Scientist: The target is prokineticin Bm8-b from Bombina maxima: AVITGVRDRDAQCGSGTCCAASAFSRNIRFCVPLGNNGEECHPASHKVPYNGKRLSSLCPCNTGLTCSKSGEKYQCS

The starting design is an 88-residue minibinder: GLRVHFIYLEKPLDFLMKQLKDKEPTKITDQSKVKEALKEVPDIPEEFKNISVEKHDTFLFKKPGTKNRILLFHDKKSGKIRMIQIQQ

The two are predicted to dock like this:
């Protein structure tokens, strides 16, 4: 999907997304989709909605998926 | 696999360049280098398929030793900005 605009917080993003930081700047954020099956996740990510400015480029897992350790990293499954 | 985001940006070019400037951008003037930077990107939306260095000021931000990169496309005529963010 094509993402439109820079945002600051989850409240500015629609259902199924979170306001994640760019991998290249902690000062810009986009509404990106929640993690789907097989996608990397961070187990300590704040649940959606988070009222602060996310510093991570990884959103929590989408509904029905859990962030589980797979080998040396965590993935949504 | 790669995480890829296709982004329309409403912010001015100079704002975006400031936010990204601690990465050393390369201005791309050769269309083949755009193709190279997008080599492993699947499912490019139609809106992003016909970008050309003739019509867009094109900037590459790359983290050496990784596949992580941003392509910024500033449409010379309209001033509109598209970004492709590619992340390992």
């Amino acid at each position: 999907a094509v993402i439109t605009g820079v945002r600051d917080r989850d409240a500015q993003c629609g259902s199924g997304t979170c306001c994640a930081a760019s991998a290249f700047s902690r000062n810009i954020r986009f509404c990106v989709p929640l993690g789907n099956n097989g996608e990397e996740c961070h187990p300590a990510s704040h649940k959606v909605p988070y009222n602060g400015k996310r510093l991570s480029s990884l959103c929590p897992c989408n509904t029905g998926l859990t962030c589980s350790k797979s080998g040396e990293k965590y993935q949504c499954s | 696999g790669l995480r890829v985001h296709f982004i329309y940006l409403e912010k001015p070019l100079d704002f975006l360049m400031k936010q990204l400037k601690d990465k050393e951008p390369t201005k791309i003037t050769d269309q083949s280098k755009v193709k190279e930077a997008l080599k492993e990107v699947p499912d490019i939306p139609e809106e992003f398929k016909n970008i050309s260095v003739e019509k867009h000021d094109t900037f590459l931000f790359k983290k050496p030793g990784t596949k992580n990169r941003i392509l910024l496309f500033h449409d010379k005529k309209s001033g509109k900005i598209r970004m492709i963010q590619i992340q390992q």

Where do they meet?

Colleague: The binder's first strand pairs with the target's N-terminal segment and lies against target Phe30 and Val32. Its first helix, loops and other strands gather around the target loop bearing Phe24 and Ile28. Every structure and outcome here is predicted, not measured. We compare each variant with the reference, the best design so far.

Scientist: Is E10D with P25K affinity-enhancing, affinity-reducing or neutral?

Colleague: Probably affinity-reducing, by prediction. In a binder loop, the shorter Asp10 keeps the salt bridge to target Arg7 but loses glutamate's packing against target Gly5 and its hydrogen bond to the Val6 backbone. Reach may matter, though the loop swap at 25, which makes no lasting contact, could contribute.

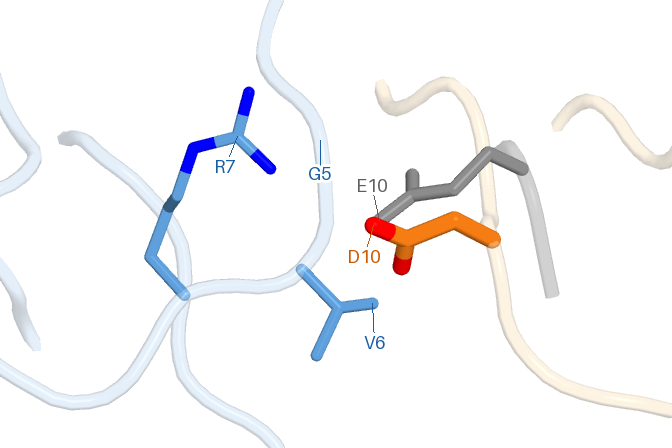
E10D beside target Gly5, Val6 and Arg7, with the old side chain gray, the new one orange and target residues blue. In every panel, a dashed line is a polar contact in that particular model; the text goes by what most predictions agree on, which may be fewer bonds.

Scientist: Would the binder bind better or worse after I7M and M83E?

Colleague: Worse, the prediction says. Met7 on the first strand keeps isoleucine's contacts with target Ile3 and Phe30, but Glu83 on the fourth gives up methionine's contact with Phe30. A carboxylate is plausibly a poor neighbour for that nonpolar ring.

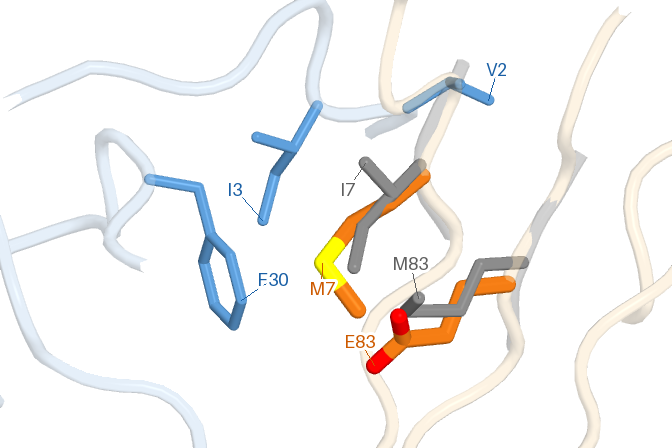
I7M and M83E with target Val2, Ile3 and Phe30.

Scientist: Do K23W and Q85I reduce affinity?

Colleague: No, predicted affinity stays about the same. Loop residue 23 meets target Phe24 either way. On the fourth strand, Ile85 trades glutamine's hydrogen bond to target Ser22 for packing against Phe24. The added nonpolar contact may offset hydrogen bonds lost here and nearby.

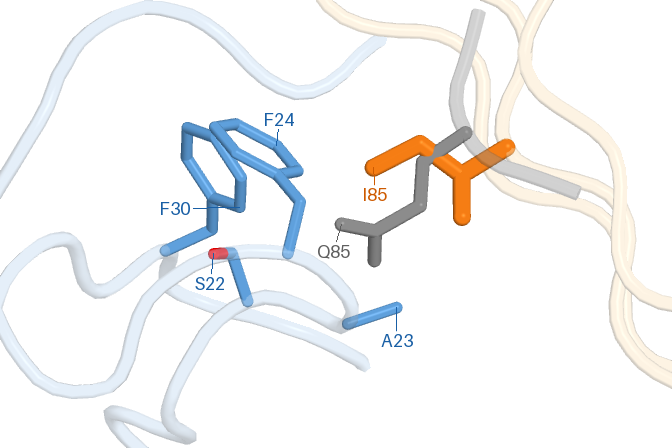
Q85I with target Ser22, Ala23, Phe24 and Phe30.

Scientist: What happens to binding with Q19I and Q87L?

Colleague: It is expected to stay level. Ile19 on the first helix still touches target Ile28, and Leu87 on the fourth strand still touches target Ala23. The glutamines' hydrogen bonds to target Ser25, Asn27 and Ser57 disappear, so they seem dispensable in this setting.

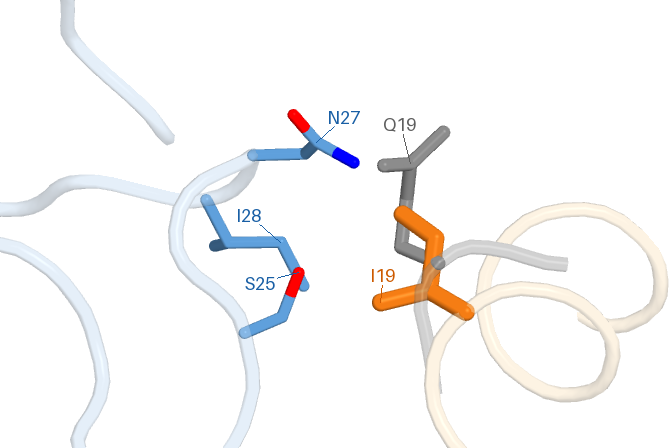
Q19I with target Ser25, Asn27 and Ile28.

Scientist: How would you classify H5Y with Q85Y?

Colleague: As affinity-reducing in the prediction. First-strand Tyr5 loses histidine's contact with target Ile3 while adding Val2, Phe30 and Pro33. Tyr85 exchanges the bond to target Ser22 for contact with Phe24 and Phe30. The binder shifts, and its Phe6 no longer pairs with target Ile3, suggesting that the larger rings fit at the expense of strand pairing.

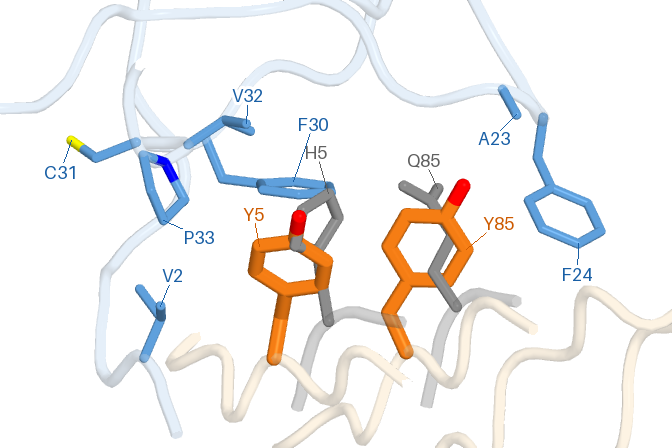
H5Y and Q85Y amid target residues including Val2, Phe24, Phe30, Val32 and Pro33.

Scientist: Is binding better or worse after I7L and E47Y?

Colleague: Worse, as modelled. Leu7 retains target Ile3 and Phe30, while Tyr47 in a loop loses glutamate's faint contact with target Val2. Binder Tyr8 also lets go of Val2. A looser hold on the N-terminus is possible, but neither swap can be singled out.

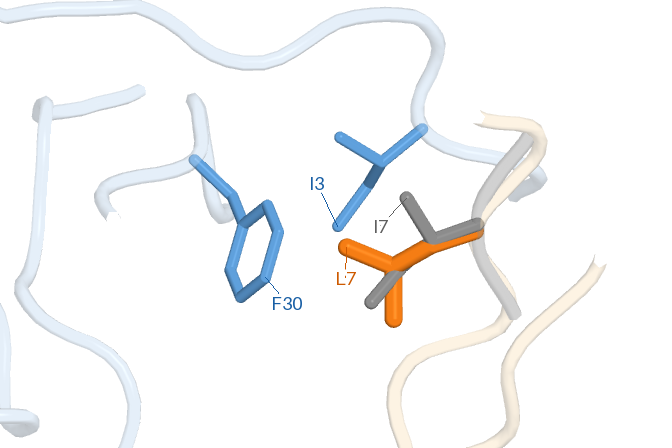
I7L with target Ile3 and Phe30.

Scientist: Do F6M and K63F reduce affinity?

Colleague: Yes, they reduce predicted affinity. First-strand Met6 adds a backbone bond to target Ala1 and contact with Val2, but binder Pro45 and Phe48 lose Val2. Phe63 in a loop stays against target Phe24 yet cannot supply lysine's hydrogen bond to the Ala23 backbone. The losses may outweigh the gains.

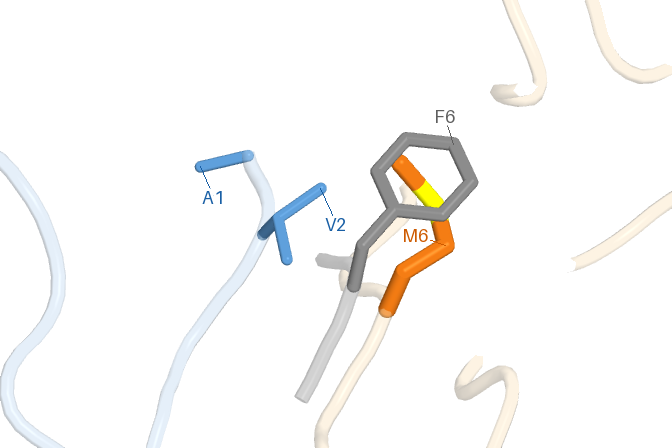
F6M with target Ala1 and Val2.

Scientist: What happens when the binder carries only Q19E?

Colleague: Predicted binding stays level. Like glutamine, the similarly sized Glu19 hydrogen-bonds to target Ser25 and Asn27 and rests against Ile28. Binder Phe6 switches its backbone partner from target Ile3 to Thr4 without evident benefit. The starting design remains the reference.

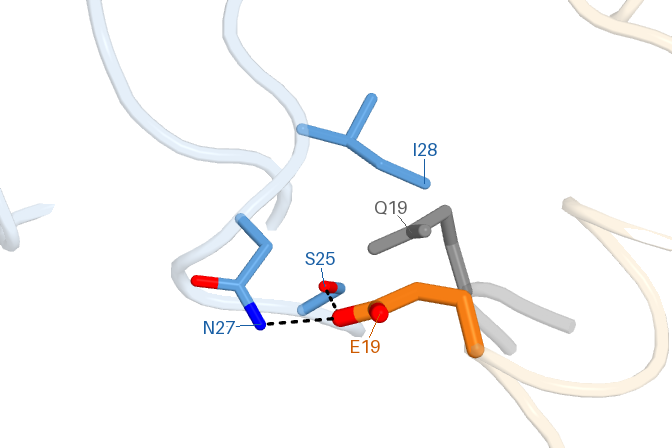
Q19E with target Ser25, Asn27 and Ile28.

Scientist: Which class does E47W with F48M fall into?

Colleague: Affinity-reducing, as computed. In this binder loop, Trp47 turns a glancing contact with target Val2 into packing, but Met48 loses phenylalanine's contact with it, as do binder Tyr8 and Pro45. The new ring apparently cannot replace that cluster.

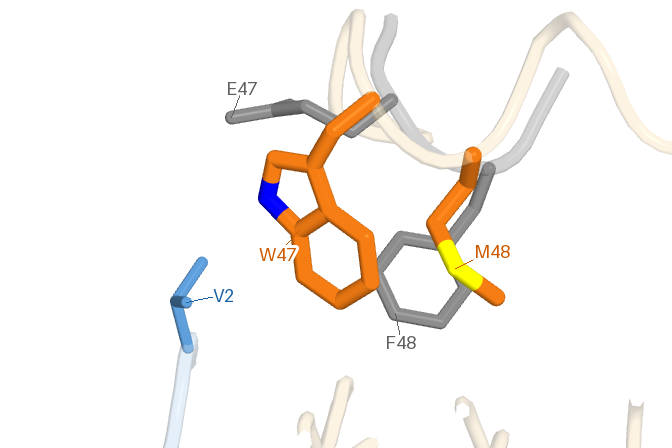
E47W and F48M with target Val2.

Scientist: Would binding be better or worse with Q19E and I70L together?

Colleague: Better, by prediction, and this becomes the reference. Glu19 keeps bonds to target Ser25 and Asn27. Leu70 on the third strand meets target Phe24 as isoleucine does, and binder Phe61 now joins it. Since Q19E alone is neutral, the gain points to I70L or the combination. Leucine's different branching may seat the target's ring more snugly.

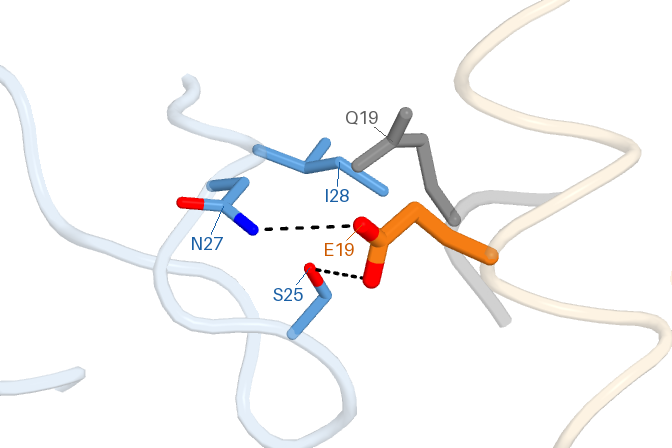
Q19E beside target Ser25, Asn27 and Ile28.

Scientist: Do Y8E and L9S reduce affinity?

Colleague: No, they raise predicted affinity, and both carry forward. On the first strand, residue 8's backbone bonds move from target Ile3 and Gly5 to Thr4, and Glu8 lies against Ile3. Ser9 only grazes target Val6, whereas leucine covers Gly5 and Val6. Smaller side chains may suit this shifted pairing, although a similar shift with Q19E alone brings no gain.

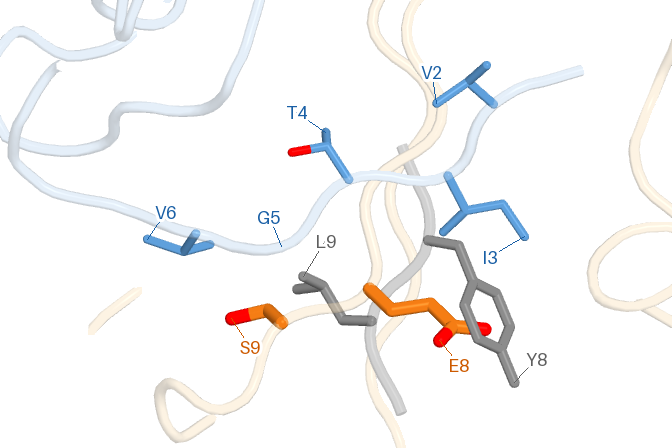
Y8E and L9S along target Val2 through Val6.

Scientist: What happens to binding with H5Q and Q85F?

Colleague: It is predicted to deteriorate. Gln5 keeps target Phe30 but loses Val32. Phe85 lies against target Ser22, Phe24 and Phe30, giving up glutamine's hydrogen bonds to Ser22 and the Ala23 backbone. Covering polar groups without bonding to them may be costly.

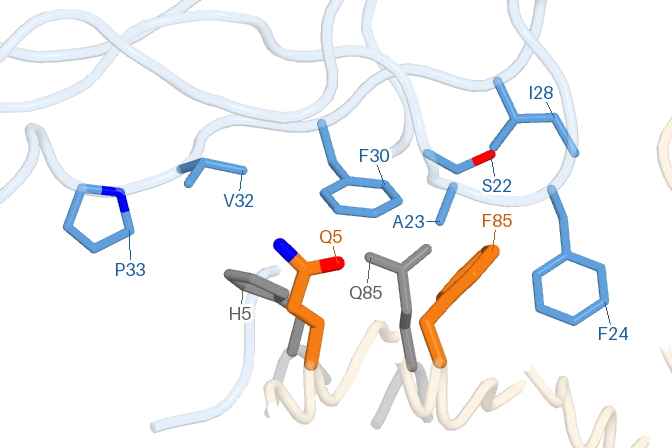
H5Q and Q85F amid target residues including Ser22, Ala23, Phe24, Phe30 and Val32.

Scientist: How would you classify P45Y with E47K?

Colleague: Strongly affinity-reducing, in the prediction. In the reference, loop residue Pro45 touches target Ala1 and Ile3, and Glu47 also touches Ile3. Neither replacement holds a lasting contact, and the strand pairing slips back toward its earlier alignment. This loop may brace the target's N-terminus, perhaps helped by proline's rigidity.

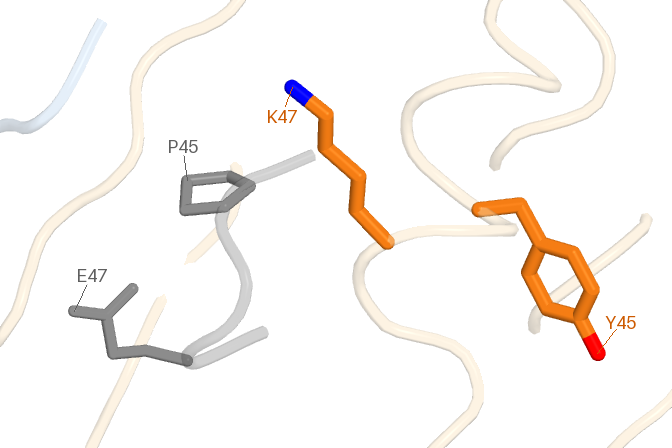
P45Y and E47K, with the old binder laid onto the new pose and no target residue near enough to draw.

Scientist: Better or worse after L16F?

Colleague: Binding is predicted to be better, and the swap joins the reference. Leucine on the first helix touches only target Ile28, while phenylalanine reaches Val6 too. Binder Glu8 also gains a backbone bond to Val6. The larger ring seems to bridge the target's loop and N-terminal segment.

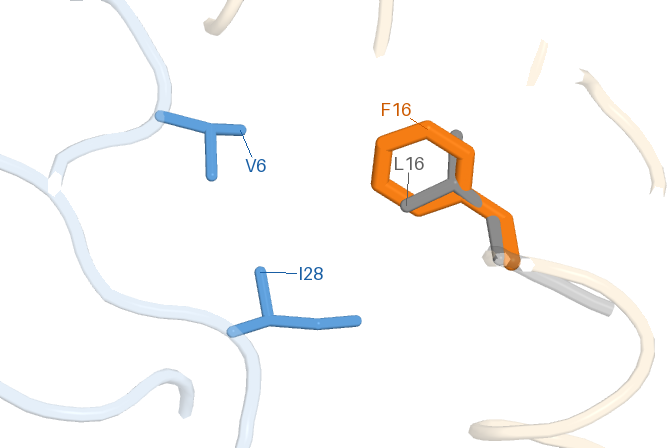
L16F with target Val6 and Ile28.

Scientist: Do R3E and E8N reduce affinity?

Colleague: No, computed affinity is much as before. On the first strand, Arg3 only brushes target Val32 and Leu58, so Glu3 has little to lose. Asn8 preserves the contact with target Ile3 and the bonds to Thr4 and Val6, which use the backbone and need no charge.

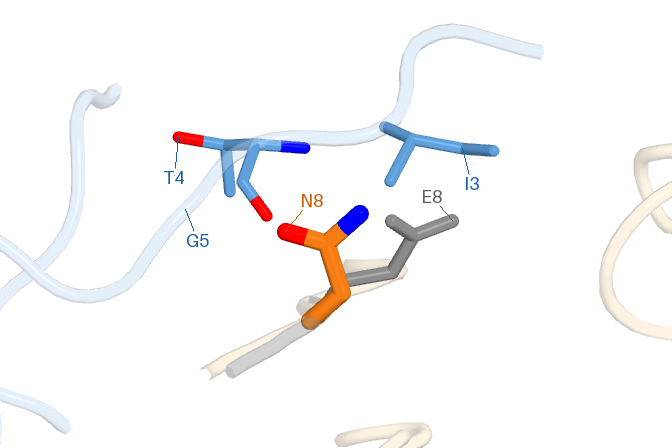
E8N with target Ile3, Thr4 and Gly5.

Scientist: What happens when the binder carries D43M and N68F?

Colleague: Binding is expected to stay level. Both sit in loops, and residue 43 hardly reaches target Ala1 in either form. Phe68 keeps target Phe24 and adds Ala23, but binder Gln87 loses Ala23, so packing may simply be redistributed.

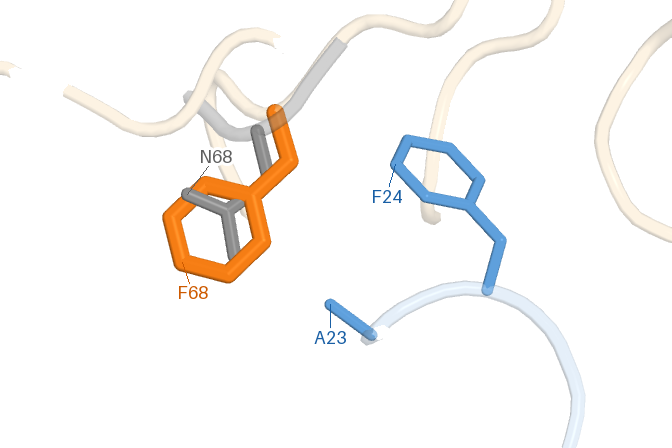
N68F with target Ala23 and Phe24.

Scientist: Is E19Q with Q85F enhancing, reducing or neutral?

Colleague: Affinity-reducing, as modelled. Gln19 keeps its bond to target Asn27 but lacks glutamate's bond to Ser25. Phe85 again replaces hydrogen bonds to target Ser22 and Ala23 with packing. Suspicion falls on the ring, since position 19 tolerates other swaps, but this pair cannot settle it.

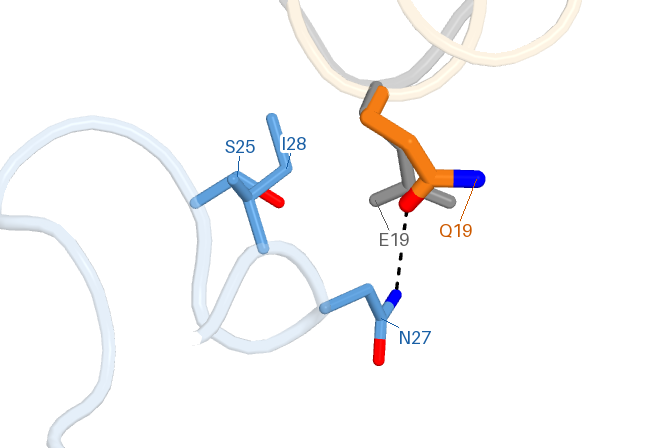
E19Q with target Ser25, Asn27 and Ile28.

Scientist: Would the binder bind better or worse after F48N?

Colleague: Neither, predicted binding is similar. Loop residue Phe48 rests against target Ile3, which Asn48 only skims. The ring seems expendable, perhaps because binder Phe6, Glu8, Pro45 and Glu47 also surround Ile3.

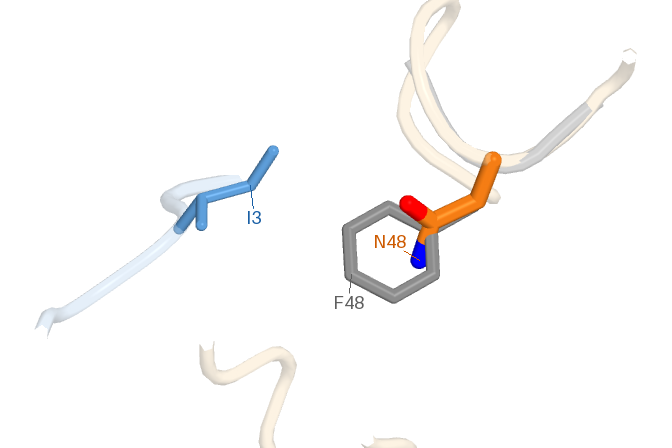
F48N with target Ile3.

Scientist: Do K23F and R69M reduce affinity?

Colleague: No, they leave predicted affinity about as it is. Phe23 loses lysine's hydrogen bond to the backbone of target Phe24 but still lies against that residue, which may be enough. Third-strand residue 69 stays at the fringe of Phe24 either way.

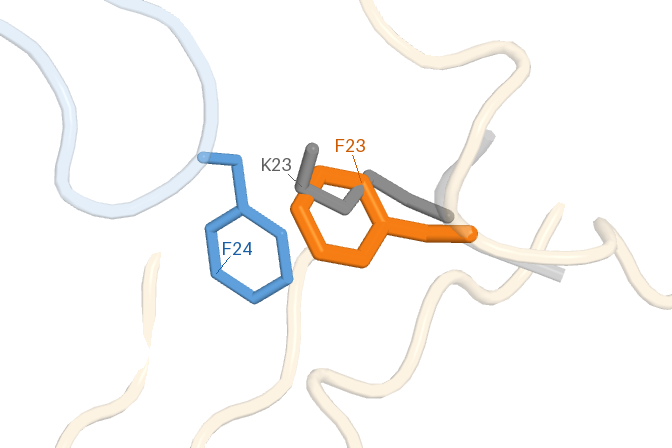
K23F with target Phe24.

Scientist: Which design ranks best overall?

Colleague: The one carrying Y8E, L9S, L16F, Q19E and I70L. It is predicted to bind far better than the start, with a confidently modelled interface: GLRVHFIESEKPLDFFMKELKDKEPTKITDQSKVKEALKEVPDIPEEFKNISVEKHDTFLFKKPGTKNRLLLFHDKKSGKIRMIQIQQ

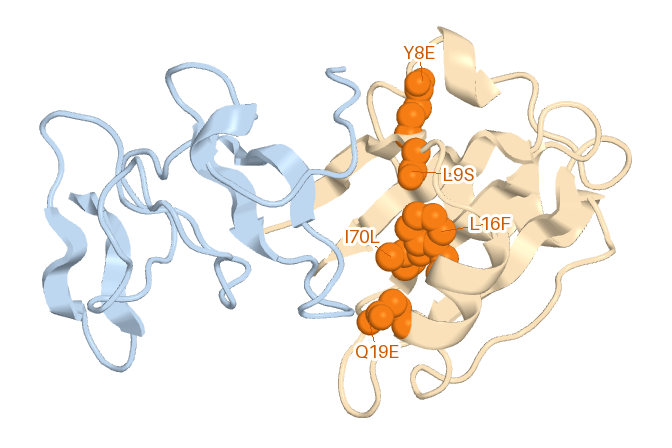
The whole final complex, with the target pale blue, the binder pale orange and side chains that differ from the start as orange spheres.

Scientist: So what does this target want from a binder?

Colleague: The predictions favor a first strand whose backbone at positions 6 and 8 pairs with target Thr4 and Val6. Glutamate or asparagine serves at 8, alongside a small Ser9, while binder Pro45 and Glu47 flank target Ile3. On the helix, they favor phenylalanine at 16 to span target Val6 and Ile28, with Glu19 bonding to target Ser25 and Asn27.

Around target Phe24, they favor a nonpolar pocket of binder Leu20, Phe61 and Leu70, rimmed by hydrogen bonds from Lys63 and Gln85. Binder His5 and Ile7 cover target Phe30. Binder positions 3, 23, 43, 68, 69 and 87 look more forgiving.

The predictions argue most strongly against replacing Pro45 and Glu47 together. They also disfavor variants with an aromatic at 85, where isoleucine is tolerated, an acid at 83, or replacements for His5, Ile7 or Lys63. Those warnings all come from paired swaps, so each position's share remains uncertain.